The starting design is a 69-residue helical minibinder, modelled with its first and third helices lying against a VWFA domain-containing protein from Arion vulgaris.

Target sequence: MIRKLVELTCVLMLTSLVLPVKTCSPGAEFNIFFIVDSSRTTGEANYPTYFSFVSEVVTLLPVGVDGIAVGLVTHDTNPPTVIALTKDADAFIKKIKKIEYRQNTVQLAVNLYTTLRNVPVADTVNTIFVLLTDNTDSKLVKGAINMSGTVKKSGVHIITVGVTNKVNEDELRKVASNSDESVFVKTFSDLRSYVNPIADLICKVAEAELLENVTNR

Starting binder sequence: MSWEDTQLVFKVLLLGDEHEDTKDQKVKAKIKKEMKETVKDFPPEEGLAPLDREVFRMAIQMTKDVLND

This is the structural model for those sequences.
Amino acid sequence: MIRKLVELTCVLMLTSLVLPVKTCSPGAEFNIFFIVDSSRTTGEANYPTYFSFVSEVVTLLPVGVDGIAVGLVTHDTNPPTVIALTKDADAFIKKIKKIEYRQNTVQLAVNLYTTLRNVPVADTVNTIFVLLTDNTDSKLVKGAINMSGTVKKSGVHIITVGVTNKVNEDELRKVASNSDESVFVKTFSDLRSYVNPIADLICKVAEAELLENVTNR
Amino acid sequence: MSWEDTQLVFKVLLLGDEHEDTKDQKVKAKIKKEMKETVKDFPPEEGLAPLDREVFRMAIQMTKDVLND
């Protein structure tokens, strides 16, 4: 009796450990596109930190055939680098590790537009953009606010992650689909502590969007 | 859509925002002239995907609004 109870407890604990490692199971296919800013203030030392963060977030998501597809847009070259949506997390992580900083001037609006062009029209209602930026140029952020209107009208949901205490929080909240879906990180070294909060937010948004799409039928 | 066409359309959108933000009539006139010249280089609408067409139409409408101001 006691040994059977212990064996059952061990099996439940092992399955619980596996299940909490992944933050969500959306029940249907869903797309996450990461958009990584490449402003002049980012710099060679900080730019790879964005990709380390994205890699860690992706390991917490259920990337695969019946789950999440991931993609990335960044402006390390002209034209921007696009990593198309894929259901292969390991291939995705391998590709983003090769991206190098090239100190380009970037319009955030161009990155939003480029990313939207890489989403099949039928899938926009099941897509989240996660914008990672340290941009402090109010003109460029105003352009992103304006382009975010087109993105949101298509059915895409926008999460923003503003890095450093110099970003304009009110402006980045206007880019996001909801103001409570803007996250602010004080330094680049603090990004790692936001891996779990961002994965949780992505899952919360994806699950809410899937429920909303069913109820609006 | 080519990268060159993308640069053209986002140049016009940025110029339109600058026209709205400035009070200097000499600067407004320079922006108006540059928008008008840049729109001439836009690709034909028929070859554009629906999203691309929408963004070019936004830039054309912004230019029309500036020209009528």
């Amino acid at each position: 009796m006691i040994r059977k109870l212990v064996e059952l407890t061990c099996v439940l604990m092992l399955t619980s450990l596996v299940l909490p490692v992944k933050t969500c199971s959306p029940g249907a296919e869903f797309n996450i596109f990461f958009i990584v800013d490449s402003s002049r203030t980012t710099g060679e030392a900080n730019y790879p930190t964005y990709f380390s963060f994205v890699s860690e977030v992706v390991t917490l998501l259920p990337v695969g055939v019946d789950g999440i597809a991931v993609g990335l847009v960044t402006h390390d070259t002209n034209p921007p680098t696009v990593i198309a949506l894929t259901k292969d997390a390991d291939a995705f992580i391998k590709k983003i590790k090769k991206i190098e900083y090239r100190q380009n001037t970037v319009q955030l609006a161009v990155n939003l537009y480029t990313t939207l062009r890489n989403v099949p029209v039928a899938d926009t209602v099941n897509t989240i953009f996660v914008l990672l930026t340290d941009n402090t140029d109010s003109k460029l952020v105003k352009g992103a606010i304006n382009m975010s209107g087109t993105v949101k009208k298509s059915g895409v949901h926008i999460i923003t992650v503003g890095v450093t205490n110099k970003v304009n929080e009110d402006e980045l909240r206007k880019v996001a689909s909801n103001s409570d879906e803007s996250v602010f990180v004080k330094t680049f070294s603090d990004l790692r502590s936001y891996v779990n909060p961002i994965a949780d937010l992505i899952c919360k948004v994806a699950e809410a969007e899937l429920l909303e799409n069913v109820t609006n039928r | 859509m080519s990268w060159e066409d993308t640069q053209l359309v986002f140049k016009v959108l940025l110029l339109g925002d600058e026209h709205e933000d400035t009070k200097d009539q000499k600067v407004k006139a320079k922006i108006k002239k540059e928008m008008k010249e840049t729109v001439k280089d836009f690709p034909p609408e028929e070859g554009l995907a629906p999203l691309d067409r929408e963004v070019f139409r936004m830039a054309i409408q912004m230019t029309k609004d500036v020209l009528n101001d």

The binder's Met1, Thr6, Phe10, Leu51, Asp52 and Val55 gather around target Tyr113. To one side, binder Trp3 rests on a target loop; to the other, acidic residues of helix 1 face target Lys139, Lys142 and Asn146. All structures and outcomes here are computed, with each mutation's effect inferred from a predicted interface rather than measured. Each round mutates the parent, the best design so far.

Problem: What happens when Asp52Trp puts a large aromatic side chain on binder helix 3?

Solution: Predicted affinity decreases sharply. Asp52 hydrogen-bonds to target Tyr113 and forms a salt bridge with Arg117. Tryptophan cannot supply that charge and may crowd the site, though the mutant has no reliable placement to confirm this.

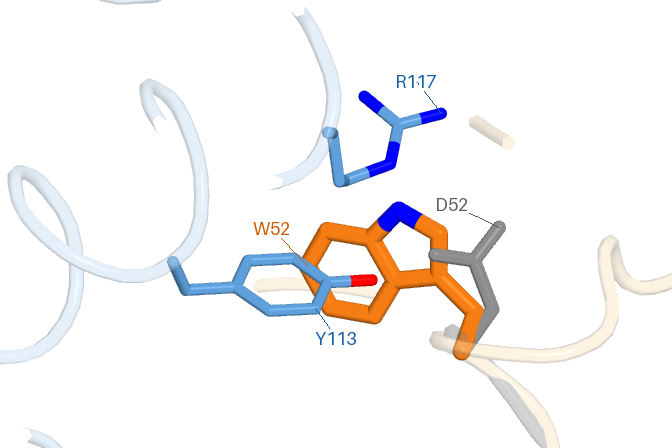
Asp52Trp is overlaid on the parent's pose, with the old side chain in gray, the new one in orange, and target Tyr113 and Arg117 in blue. Throughout, dashed lines are the polar contacts of just the one model drawn; the description keeps to bonds found in a majority of the models.

Problem: How does Asp17Lys+Leu51Trp, spanning helices 1 and 3, fare?

Solution: The pair is predicted to be very damaging. In the parent, Asp17 hydrogen-bonds to target Asn146, while Leu51 nestles against target Tyr113, Leu116 and Arg117. A positive charge near the target's lysines or extra bulk at 51 could be responsible, but the binding mode is uncertain and this round cannot separate them.

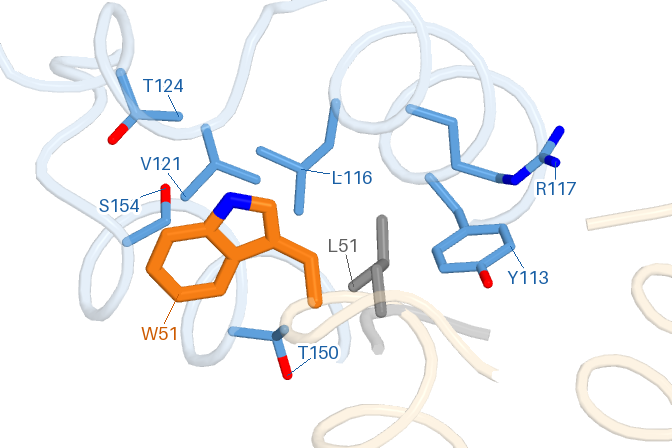
Leu51Trp is shown with target residues including Tyr113, Leu116 and Arg117.

Problem: What about His19Tyr+Met35Ala, in helices 1 and 2?

Solution: This variant is predicted to bind more tightly and becomes the parent. Neither position keeps a steady contact with the target, before or after. Elsewhere, binder Glu54 gains a hydrogen bond and packing with target Thr150. The helices may settle differently, but direct contacts do not explain the gain, and neither mutation can be credited alone.

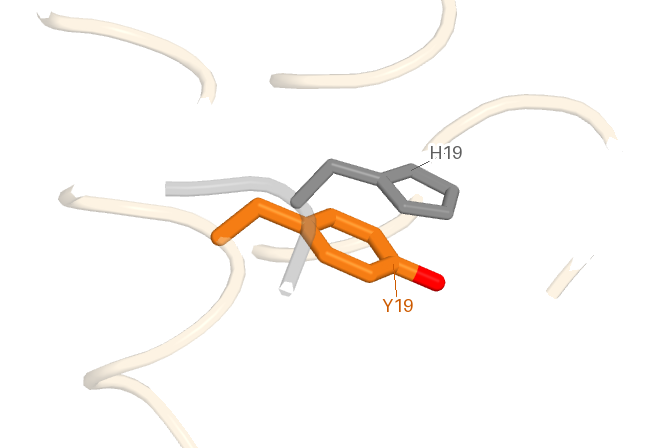
His19Tyr is shown with no target residue near enough to draw.

Problem: On this parent, what does Leu51Trp do by itself?

Solution: It is predicted to bind far more weakly. Leucine's fit against target Tyr113, Leu116 and Arg117 gives way to an uncertain pose, perhaps because the broad indole ring is the wrong shape. This suggests that the tryptophan could have sufficed for the earlier pair's loss, leaving the effect of Asp17Lys unknown.

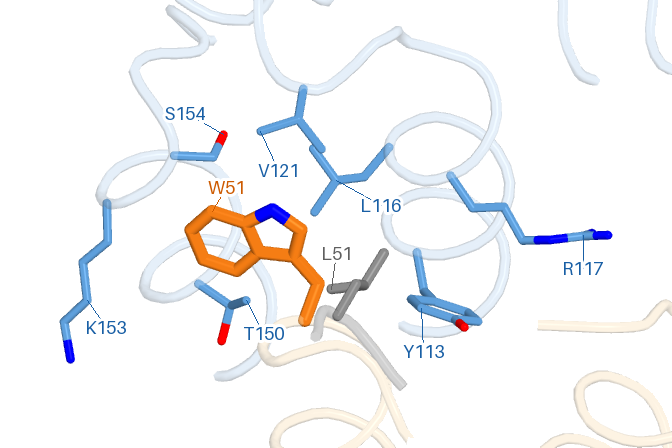
Leu51Trp appears beside target residues including Tyr113, Leu116, Arg117 and Lys153.

Problem: What follows from Lys30Leu, a hydrophobic swap in helix 2?

Solution: Predicted affinity falls steeply. Lys30 has no persistent target partner, yet the mutant cannot be placed with confidence, so contacts offer no explanation. Losing a charged side chain might disturb the binder's own fold.

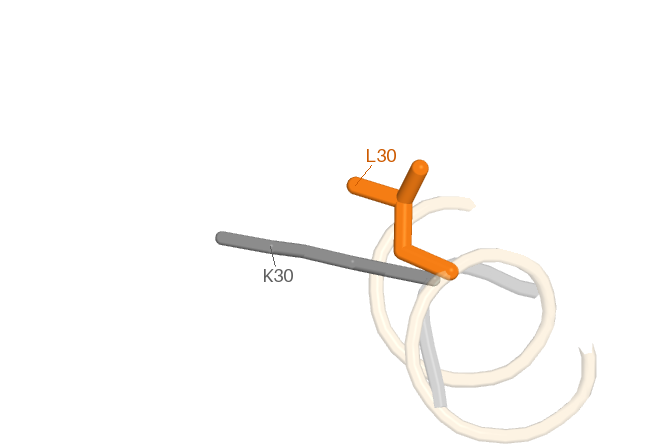
Lys30Leu is laid onto the parent's pose, with no target residue within drawing range.

Problem: How does Leu51Arg, a long, charged replacement in helix 3, compare?

Solution: It is predicted to be highly damaging, and no dependable pose emerges. Where leucine meets target Tyr113, Leu116 and Arg117, arginine would bring a positive charge into a largely nonpolar patch beside another arginine, a plausible mismatch.

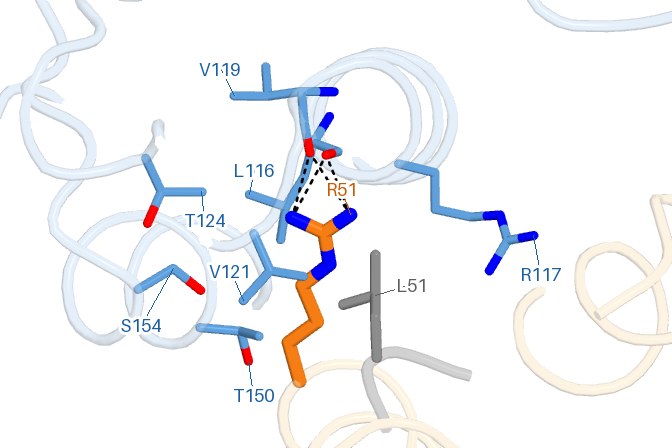
Leu51Arg is drawn with target residues including Leu116, Arg117 and Val119.

Problem: What does Trp3Ile+Asp52Ile do to helices 1 and 3 as a binding surface?

Solution: Predicted binding is much weaker, and the docking becomes unclear. The parent's Trp3 spreads across target Asn78, Pro79, Pro80 and Val110, and aromatic faces pair well with proline rings. Isoleucine offers less surface there, and at 52 it cannot reproduce aspartate's polar bonds to target Tyr113 and Arg117. Either loss, or both, may matter.

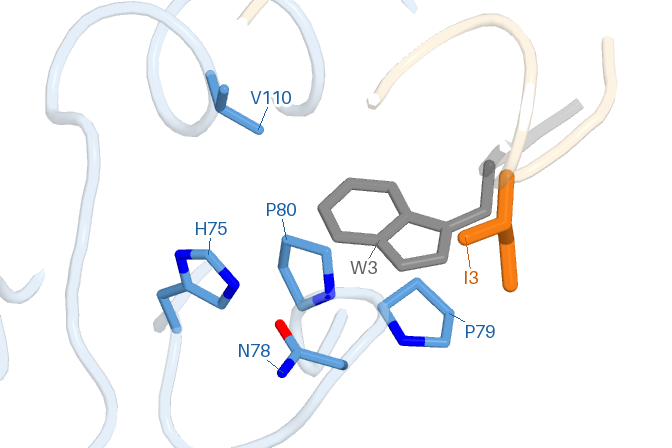
Trp3Ile is superimposed on the parent's pose near target His75, Asn78, Pro79, Pro80 and Val110.

Problem: What is the effect of Asp21Gln, which exchanges an acid for an amide in helix 1?

Solution: Predicted affinity decreases greatly. Asp21 forms a salt bridge with target Lys142, whereas the neutral glutamine only grazes target Asp137. Binder Leu14 also loses its packing against target Lys139, and binder Glu54 its salt bridge with target Lys153. The charge pair at 21 may therefore help position the whole binder.

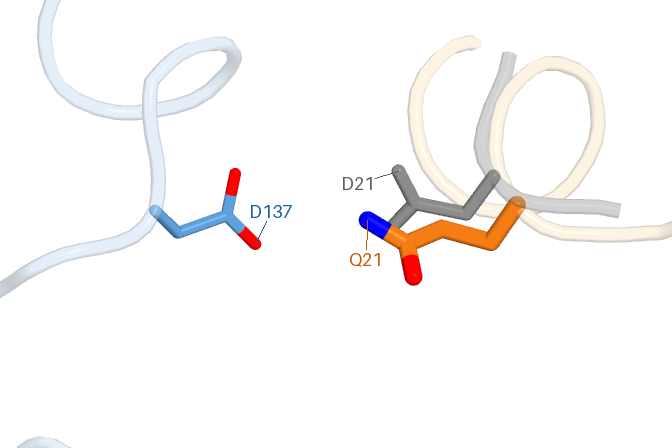
Asp21Gln is shown near target Asp137, with the parent laid onto the new pose.

Problem: And if the same position becomes aromatic, with Asp21Trp?

Solution: The mutant is predicted to bind much more weakly, with no trustworthy placement. Like glutamine, tryptophan cannot form the salt bridge with target Lys142, which points to lost charge as a shared cause.

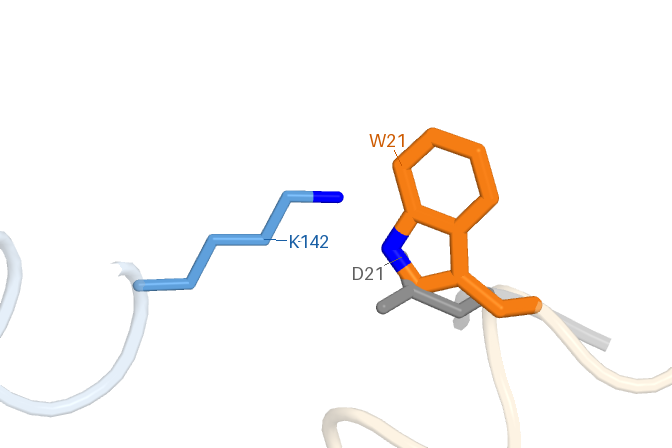
Asp21Trp is overlaid on the parent's pose beside target Lys142.

Problem: What happens with Leu51Ile, which trades leucine for its isomer?

Solution: Even this is predicted to be severely damaging, leaving the pose unresolved. Isoleucine keeps the size and nonpolar character but branches closer to the backbone. Packing against target Tyr113, Leu116 and Arg117 thus seems to depend on leucine's particular shape, perhaps helped by its preference for helices.

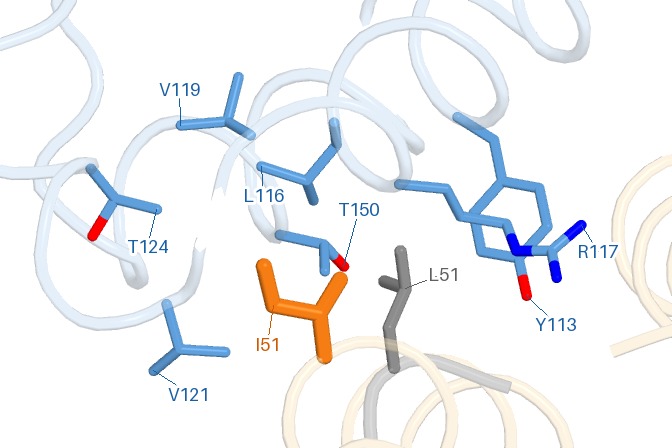
Leu51Ile is shown among target residues including Tyr113, Leu116 and Arg117.

Problem: How does the design respond to Asp52Pro in helix 3?

Solution: Predicted affinity drops far below the parent's, and the binder's position is in doubt. Proline cannot make aspartate's bonds to target Tyr113 and Arg117. It also lacks a backbone amide hydrogen, so it may distort the helix.

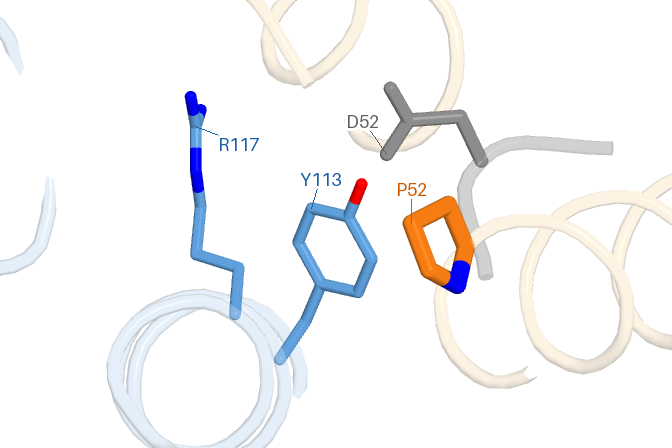
Asp52Pro is drawn next to target Tyr113 and Arg117.

Problem: What if helices 1 and 3 exchange side chains through Phe10Leu+Leu51Phe?

Solution: The exchange is predicted to weaken binding greatly and yields no convincing pose. The parent's Phe10 sits against target Ala109, Val110, Tyr113 and Met147, a hydrophobic patch that leucine may underfill. Phenylalanine may also fit poorly where Leu51 meets target Leu116 and its neighbours. The two effects cannot be separated.

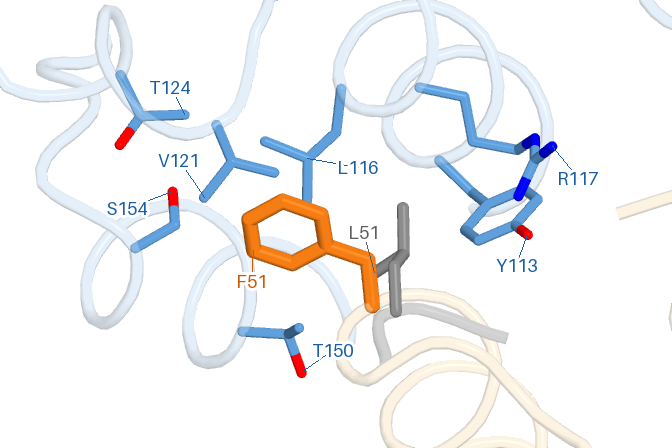
Leu51Phe appears with target residues including Tyr113, Leu116 and Arg117.

Problem: What comes of Met1Trp+Glu54Trp, at the N terminus and in helix 3?

Solution: Together they are predicted to be very damaging. Met1 lies against target Tyr113, which Trp1 only brushes. Trp54 still touches target Thr150 but loses glutamate's hydrogen bond to it and the salt bridge with Lys153, while binder Val55 loses contact with target Met147. Bulk apparently fails to replace these interactions, though each mutation's share is unknown.

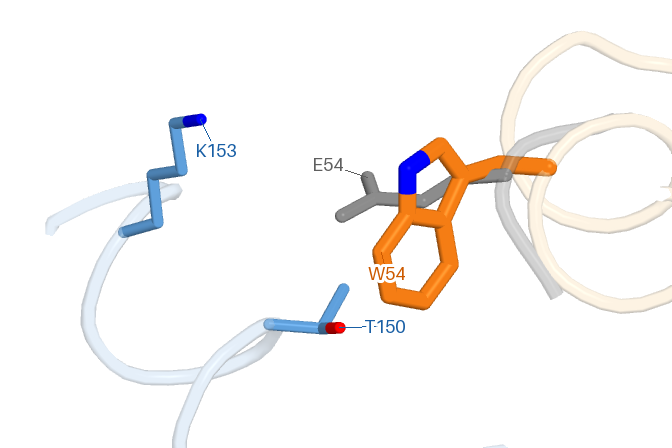
Glu54Trp is shown with target Thr150 and Lys153.

Problem: What does Phe10Tyr, a single added hydroxyl in helix 1, do?

Solution: Predicted affinity decreases sharply, and the binding mode becomes uncertain. The phenyl ring suits target Ala109, Val110, Tyr113 and Met147. A hydroxyl there may clash, or be buried without a hydrogen-bond partner.

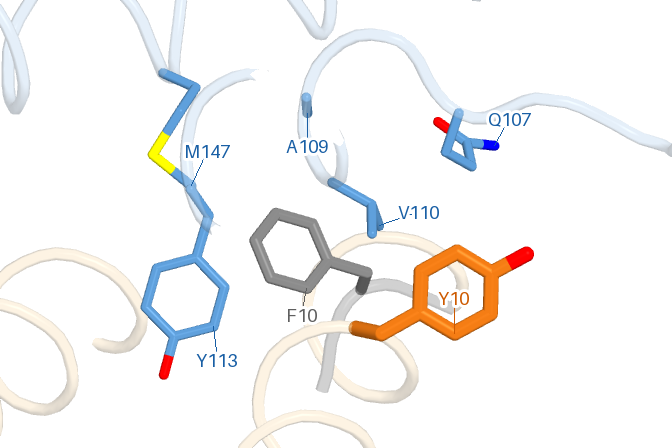
Phe10Tyr is drawn among target Gln107, Ala109, Val110, Tyr113 and Met147.

Problem: How does Asp17Tyr, further along helix 1, fare?

Solution: It is predicted to be advantageous and is carried forward. In this parent, Asp17 only skims target Lys139, Lys142, Gly143 and Asn146. Tyrosine packs against them all and hydrogen-bonds to Asn146. Its ring plausibly fills the space over the glycine and meets the lysines' nonpolar stems. The gain comes even though binder Asp52 loses its salt bridge with target Arg117.

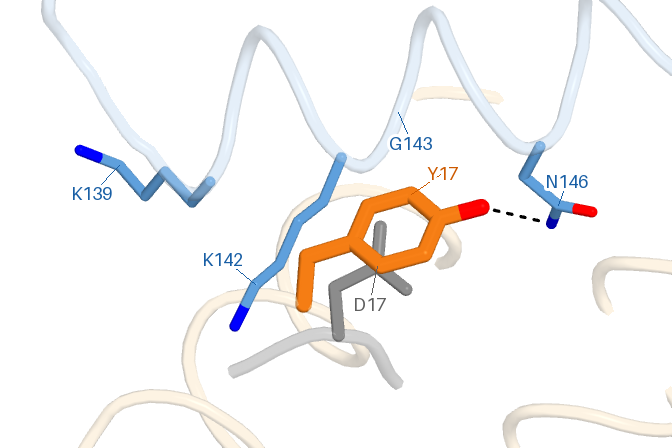
Asp17Tyr is shown against target Lys139, Lys142, Gly143 and Asn146.

The best design overall carries Asp17Tyr+His19Tyr+Met35Ala. It has a confidently modelled interface and is predicted to bind far more tightly than the start.

Final binder sequence: MSWEDTQLVFKVLLLGYEYEDTKDQKVKAKIKKEAKETVKDFPPEEGLAPLDREVFRMAIQMTKDVLND

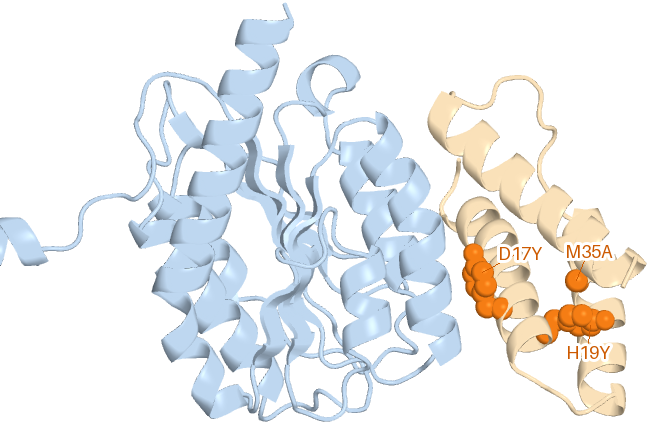
The final complex shows the target in pale blue and the binder in pale orange, with side chains that differ from the start as orange spheres.

Against this target, the predictions favor a closely fitted hydrophobic centre, with binder Phe10 and Leu51 around target Tyr113. They also favor tyrosine at binder position 17, combining packing with a hydrogen bond to target Asn146, and the Tyr19 and Ala35 pair away from the interface. Binder Trp3 covers the target's proline loop, although its contribution is not tested alone.

Around that centre, the predictions favor acidic binder residues: Asp21 for target Lys142, Asp52 for a hydrogen bond to target Tyr113 and, less certainly, Glu54 for target Thr150 and Lys153. They argue against reshaping Leu51, adding a hydroxyl to Phe10, replacing those acids with uncharged side chains, or assuming that a residue such as binder Lys30 is free to change because it lacks a target contact.